# Editing a minibinder against a bacterial FAS1 domain-containing protein

The target is a bacterial FAS1 domain-containing protein: MKKTLIALALTAGATFSAMAQDIVDTAVKAGNFKTLVAAVQAAGLVDTLKGPGPFTVFAPTDEAFAKIPKATLDGLLADKAALTKVLTYHVVPGKVMASDVKAGKVKTVQGQELTVSTSMGVMVDQSKVIATDVAASNGVIHAIDTVLMPK

The starting minibinder is: MHFDKYSEKQAAAIFAIMMILLGIFRAIARERNGGEDPELDRKFDEVERDMVDEFREWLRERRRSQ

Folding the sequences together gives this model.
Amino acid sequence: MKKTLIALALTAGATFSAMAQDIVDTAVKAGNFKTLVAAVQAAGLVDTLKGPGPFTVFAPTDEAFAKIPKATLDGLLADKAALTKVLTYHVVPGKVMASDVKAGKVKTVQGQELTVSTSMGVMVDQSKVIATDVAASNGVIHAIDTVLMPK
Amino acid sequence: MHFDKYSEKQAAAIFAIMMILLGIFRAIARERNGGEDPELDRKFDEVERDMVDEFREWLRERRRSQ
């Protein structure tokens, strides 16, 4: 897939065009998901969160993605609107540091709220936060053990 | 996709994050099917193309209002 959209998005800012294009090209070409993860950590997420942000990303681990039932994934692929909701449900506007996480509700880019629980470690909905403040001097990534699904 | 309350840079960042997460979904799904799966890849390609087209249209309309 061509990344013409990323180039158009960056007519207002050359830096985002180059970075966004590399990440999207990598994702589309990726049969190698380790390369995709490395590219996200080294270049894309940190700079992206600083520039337009801040944003907090609840990033599922490889094991978290593996827990998605095949039927669920097939359903999401047949329903682009539902898939878009899942993807944006992992993104929260603002910088939510581990120290700022309190029991309550946090609104996602998708629009629905995540329910934060702190009694048995930090949980967002039914997903356990297994690492906090990952890889971000200018943004925040929290690793979670289960993919978040909006209702 | 509703990026209207975000700047162009913020929307691009959110879109990039979405595409990265979608790429991870593809990689895991391929691994479950034993590696290469052209039919699965075709489904992901269609979804990705549709999302790219929607973002391109949003950006085009945003810039017409500037």

All structures and binding effects here are computed rather than measured, and they may be mistaken.

## Arg26→Val + Glu54→Tyr

Would passing over Arg26→Val + Glu54→Tyr mean missing a better binder?

No, predicted binding declines, and the starting design remains the incumbent. On the binder's second helix, Glu54 forms a salt bridge with target Lys80, which uncharged tyrosine cannot do, while binder Arg26 has no stable partner. Losing the bridge may matter, but the candidate cannot be placed reliably on the target, and neither edit is tested alone.

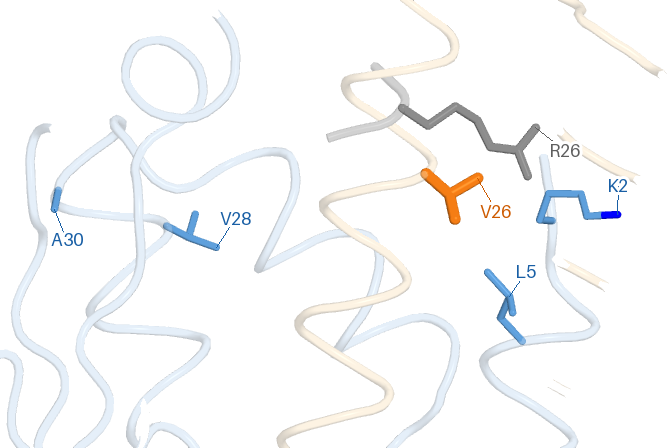
Arg26→Val, with the old side chain gray, the new one orange, and target Lys2, Leu5, Val28 and Ala30 blue. Throughout, dashed lines are the polar contacts of just the one model drawn; a bond that most other predictions lack is treated as absent in the text.

## Lys9→Arg

Is Lys9→Arg better, worse or the same as the incumbent for binding?

About the same, by prediction, so Lys9 stays. This first-helix lysine grazes target Pro52, and arginine, in a shifted pose, grazes Thr48 instead. The charge is conserved and little seems to depend on either contact.

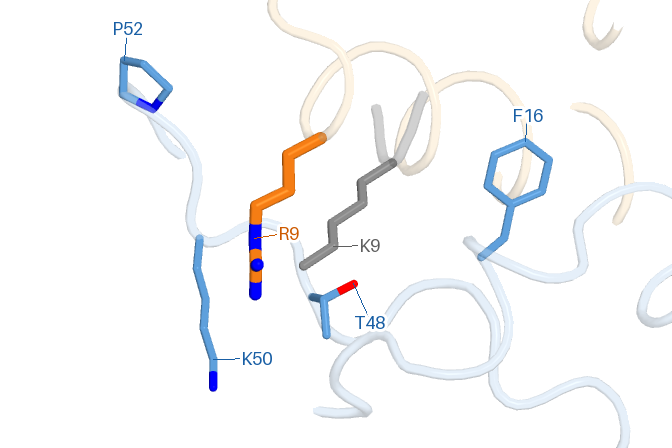
Lys9→Arg with target Phe16, Thr48, Lys50 and Pro52.

## Ile24→Met

What is the binding verdict on Ile24→Met?

Favorable: predicted binding is far stronger, and this candidate becomes the incumbent. Both side chains rest against target Phe65, but the binder repositions and its Phe25 leaves target Leu83. Flexible, unbranched methionine may fit the aromatic ring more comfortably, though the contacts alone do not explain so large a gain.

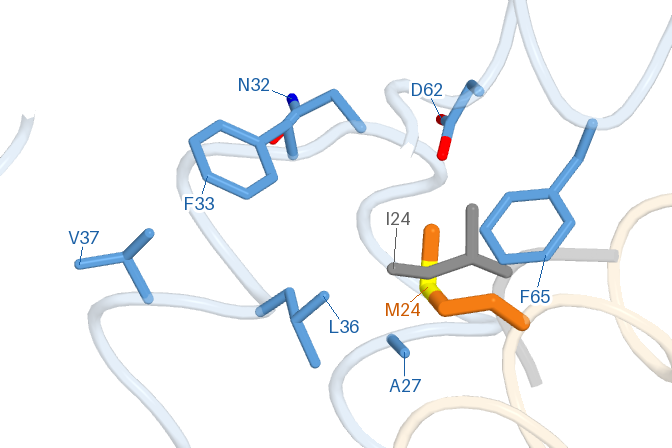
Ile24→Met with target Phe33, Leu36, Asp62 and Phe65.

## Ala13→Leu + Phe25→Met

Does Ala13→Leu + Phe25→Met disrupt association with the target?

No, modelled association improves, and both edits carry forward. Binder Leu13 keeps alanine's contact with target Phe55 and also reaches Asn138. Further along the first helix, Met25 retains target Phe65 while exchanging Ile68 and Leu87 for Leu73 and Leu83. Either edit could improve the hydrophobic fit.

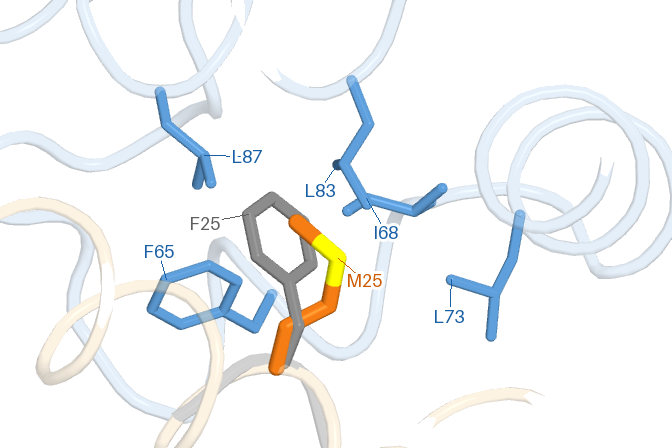
Phe25→Met with target Phe65, Ile68, Leu73, Leu83 and Leu87, the old binder overlaid on the new pose.

## Glu46→Arg + Asp50→Arg + Arg63→Met

What would you expect from Glu46→Arg + Asp50→Arg + Arg63→Met?

Expect stronger binding, probably; these second-helix edits all join the incumbent. Binder position 46 has no lasting contact either way, position 50 lies against target Lys80 before and after, and position 63 gives up a faint touch on target Leu45.

Arginine beside lysine offers no obvious electrostatic benefit. The gain may instead reflect the altered pose, which brings binder Val47 against target Lys80 and Leu83, although some first-helix packing is lost.

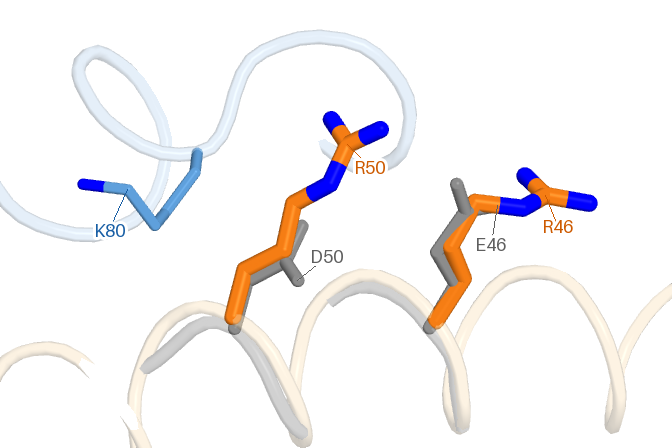
Asp50→Arg + Glu46→Arg with target Lys80, the old binder overlaid on the new pose.

## Leu21→Gln + Glu48→Ser + Val52→Ile

Would leaving out Leu21→Gln + Glu48→Ser + Val52→Ile cost us a better binder?

No, computed binding weakens, so the incumbent stays. Binder Leu21 sits against target His90, whereas glutamine lies against Leu87 and hydrogen-bonds to its backbone. The new Ser48 brushes target Thr35 and Ile52 meets target Ala39, but binder Ile17 and Leu22 lose target Val91 and Leu87, respectively. A polar amide may cost more in these nonpolar surroundings than its hydrogen bond repays, though its effect is not isolated.

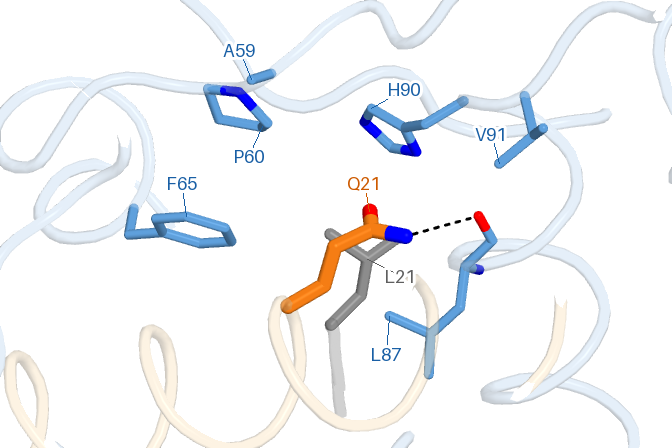
Leu21→Gln with target Phe65, Leu87, His90 and Val91.

## Gln10→Leu + Gly23→Asn

Does Gln10→Leu + Gly23→Asn bind better than, worse than or like the incumbent?

Far worse, in the prediction, and it is discarded. Binder Gln10 contacts target Pro52 and Phe55; leucine keeps only Phe55, and binder Tyr6 loses that ring. Position 23 has no persistent contact in either form. Loosened packing near the start of the first helix may contribute, as may asparagine's effect on the helix itself.

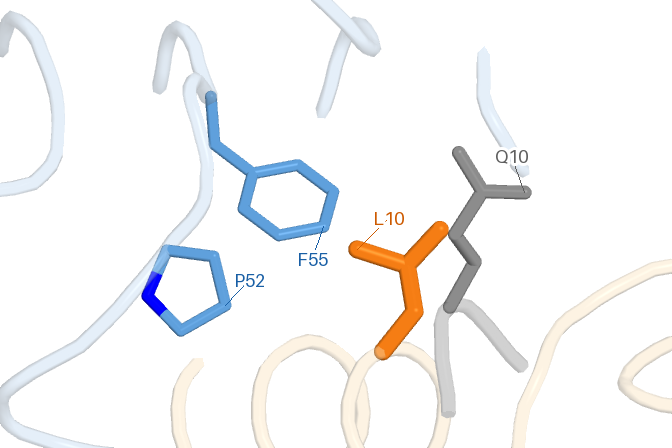
Gln10→Leu with target Pro52 and Phe55.

## Leu13→Ala + Met25→Phe

What is the verdict on Leu13→Ala + Met25→Phe?

Unfavorable: modelled binding is weaker, so Leu13 and Met25 stay. Alanine meets target Thr48 in place of Met19 and Phe55, and phenylalanine keeps target Phe65 but trades Leu73 and Leu83 for Leu87. This reversal supports the earlier pair of edits without revealing which matters more.

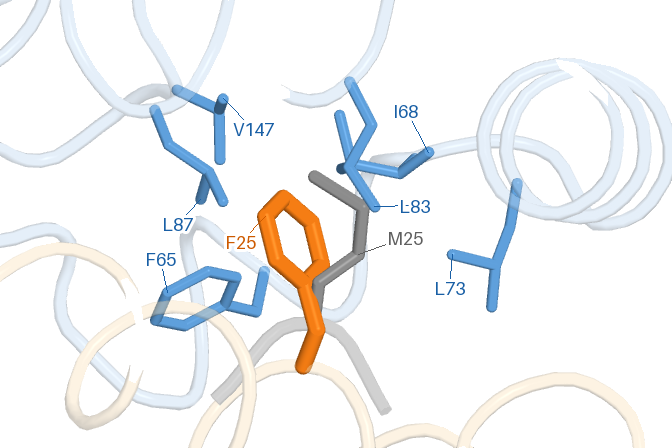
Met25→Phe with target Phe65, Leu73, Leu83 and Leu87.

## Arg32→Pro + Val47→Asn

Does Arg32→Pro + Val47→Asn disrupt association?

Yes, predicted association suffers greatly, and neither edit is kept. Binder Arg32 hydrogen-bonds to the target backbone at Ala66 and Ile68; proline loses these bonds and may distort the first helix. Binder Val47 lies against target Lys80 and Leu83, while asparagine keeps Leu83 and moves to Leu77, bonding to its backbone. Either the proline or the added polarity could be responsible.

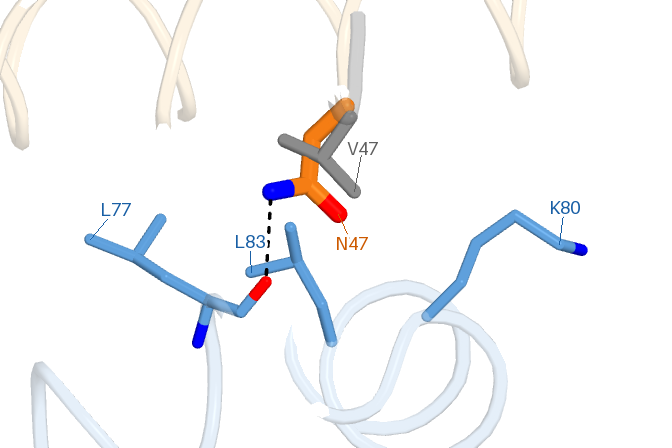
Val47→Asn with target Leu77, Lys80 and Leu83, the old binder overlaid on the new pose.

## Glu54→Ser + Arg56→Lys

What should happen to binding with Glu54→Ser + Arg56→Lys?

Expect little change; the incumbent stands. Serine replaces the salt bridge to target Lys80 with a hydrogen bond, and binder position 56 remains unengaged. A negative charge at 54 therefore seems dispensable here, which cautions against blaming the earlier tyrosine candidate's decline on the lost bridge alone.

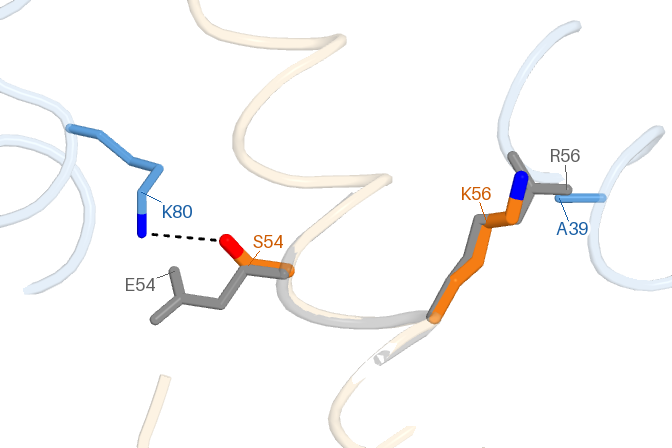
Arg56→Lys + Glu54→Ser with target Ala39 and Lys80, the old binder overlaid on the new pose.

## Lys5→His + Ala29→Met + Phe44→Val

Would skipping Lys5→His + Ala29→Met + Phe44→Val mean overlooking a better binder?

No, predicted binding falls sharply, and the candidate is dropped. In the incumbent, loop residue Lys5 is near the like-charged target Lys107, Ala29 skims target Leu73, and Phe44 leans on target Leu77. Histidine might ease repulsion, but methionine could crowd the interface and valine could leave a gap. With no dependable model of the new complex, these remain guesses.

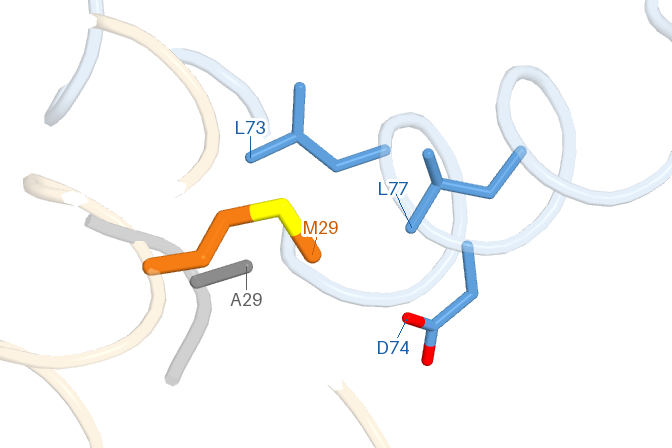
Ala29→Met with target Leu73, Asp74 and Leu77.

## Met25→Ile + Ile28→Tyr

Is Met25→Ile + Ile28→Tyr better, worse or the same for binding?

Worse, as modelled, so the incumbent holds. Isoleucine at 25 keeps target Phe65 but loses Leu73 and Leu83. Tyrosine at 28 swaps target Ala66 for Thr61 and adds a hydrogen bond to Asp62, while binder Arg32 loses its bond to target Ala66. The new interactions apparently fail to offset the losses.

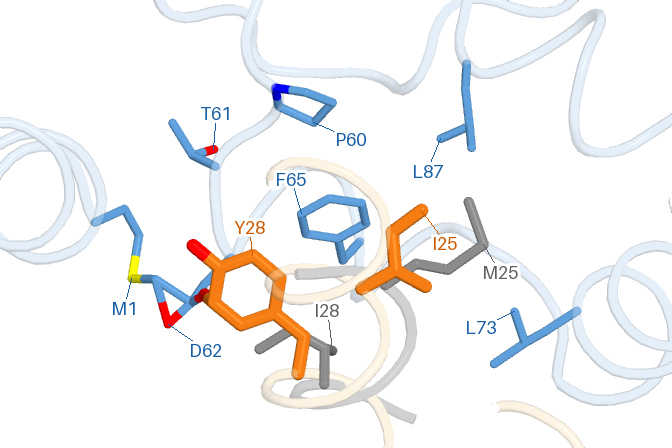
Ile28→Tyr + Met25→Ile with target Thr61, Asp62, Phe65 and Leu73.

## Met19→Gln + Glu48→Gln + Arg56→Val

How does the verdict fall on Met19→Gln + Glu48→Gln + Arg56→Val?

Indifferent: computed binding hardly changes, and the edits are not adopted. The pose moves, but none of these binder positions engages the target consistently before or after, which probably explains their tolerance.

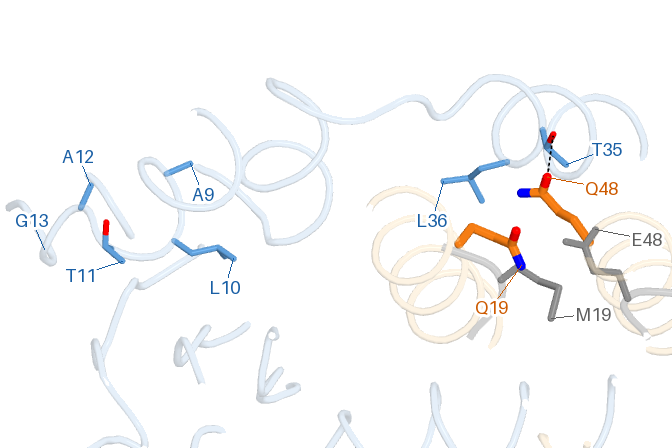
Met19→Gln + Glu48→Gln with target Ala9 through Gly13, Thr35 and Leu36.

## Met25→Val

Does Met25→Val disturb association with the target?

Yes, predicted association weakens, and methionine stays. Like isoleucine, valine holds target Phe65 but misses Leu73 and Leu83. As the binder shifts, its Ile20 gains packing while its Tyr6 and Leu22 lose some. This lone edit shows that position 25 matters, plausibly through reach and flexibility: of the residues tried there, only methionine contacts target Leu73.

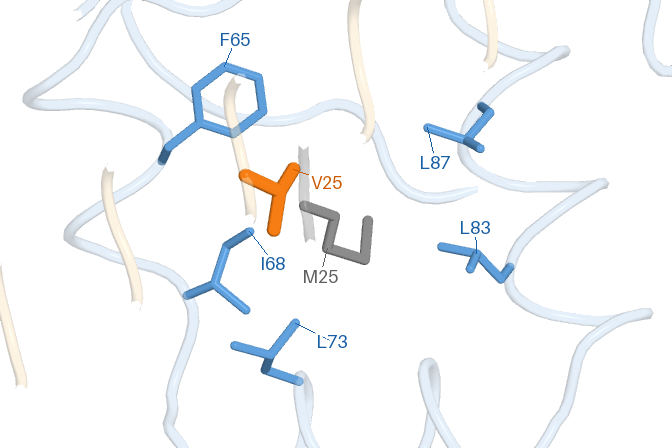
Met25→Val with target Phe65, Leu73, Leu83 and Leu87.

## Met19→Gln + Leu21→Met + Arg26→Lys

What would you expect of Met19→Gln + Leu21→Met + Arg26→Lys?

Expect weaker binding, likely; the incumbent is unchanged. Binder positions 19 and 26 still lack stable partners. Met21 keeps target His90 and adds Leu87, but binder Ile17 and Leu22 lose target Val91 and Leu87, just as in the Gln21 candidate. Leucine's shape at 21 may help its neighbors settle, although both comparisons include other edits.

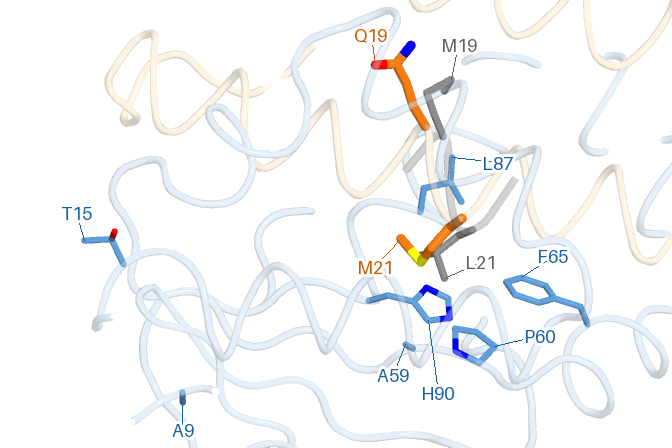
Leu21→Met + Met19→Gln with target Ala59, Phe65, Leu87 and His90.

## Leu22→Arg + Phe44→Lys

Would setting aside Leu22→Arg + Phe44→Lys forfeit a better binder?

No, modelled binding declines, so it is set aside. Arginine keeps leucine's contact with target Leu83 but loses Leu87. Lysine stays on target Leu77 and forms a salt bridge with Asp74, yet binder Lys43 loses its own bridge to that aspartate. The bridge merely changes hands, while the added charges probably suit this leucine-rich surface poorly.

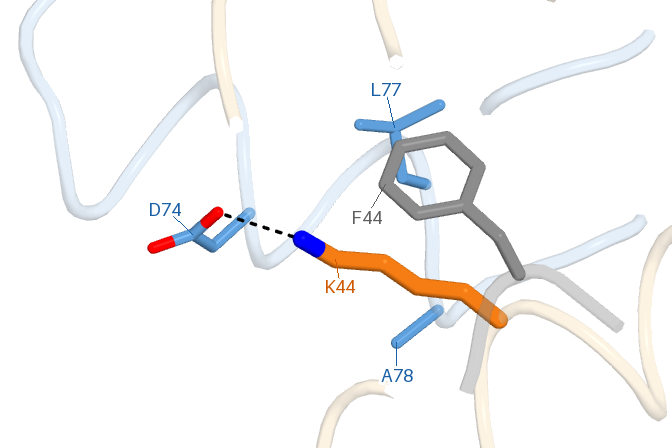
Phe44→Lys with target Asp74, Leu77 and Ala78, the old binder overlaid on the new pose.

## The resulting design and the target's preferences

The best design carries Ala13→Leu + Ile24→Met + Phe25→Met + Glu46→Arg + Asp50→Arg + Arg63→Met and is predicted to bind far better than the start, with a confidently modelled interface.

Its sequence is: MHFDKYSEKQAALIFAIMMILLGMMRAIARERNGGEDPELDRKFDRVERRMVDEFREWLRERMRSQ

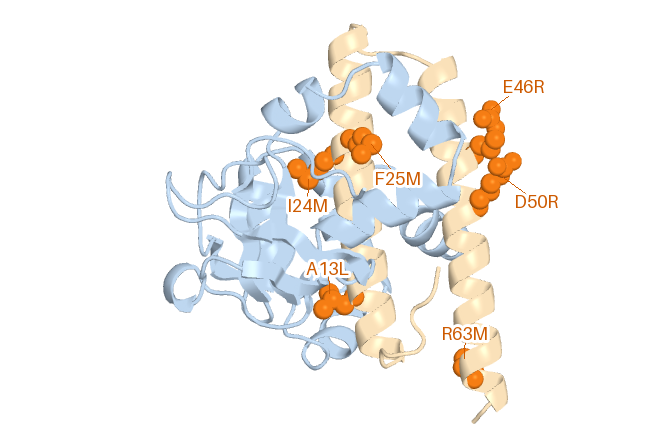
The final complex, with the target pale blue, the binder pale orange and side chains that differ from the start as orange spheres.

The predictions favor a hydrophobic face on the binder's first helix. The clearest preferences are for flexible methionines at 24, against target Phe33 and Phe65, and at 25, against target Phe65, Leu73 and Leu83. Combined edits give less direct support to binder Gln10 and Leu13 at target Phe55, Leu21 at target His90, Leu22 at target Leu83 and Leu87, and Arg32 as a hydrogen-bond donor to the target backbone.

On the second helix, they favor keeping nonpolar Phe44 and Val47 against target Leu77 and Leu83, while binder position 54 appears to accept a charged or neutral partner for target Lys80. They disfavor short, branched residues at 25 and, less certainly, proline at 32 and polar or charged replacements at 21, 22, 44 and 47. A new hydrogen bond or salt bridge brings no predicted gain in the candidates that give up existing hydrophobic packing along with it.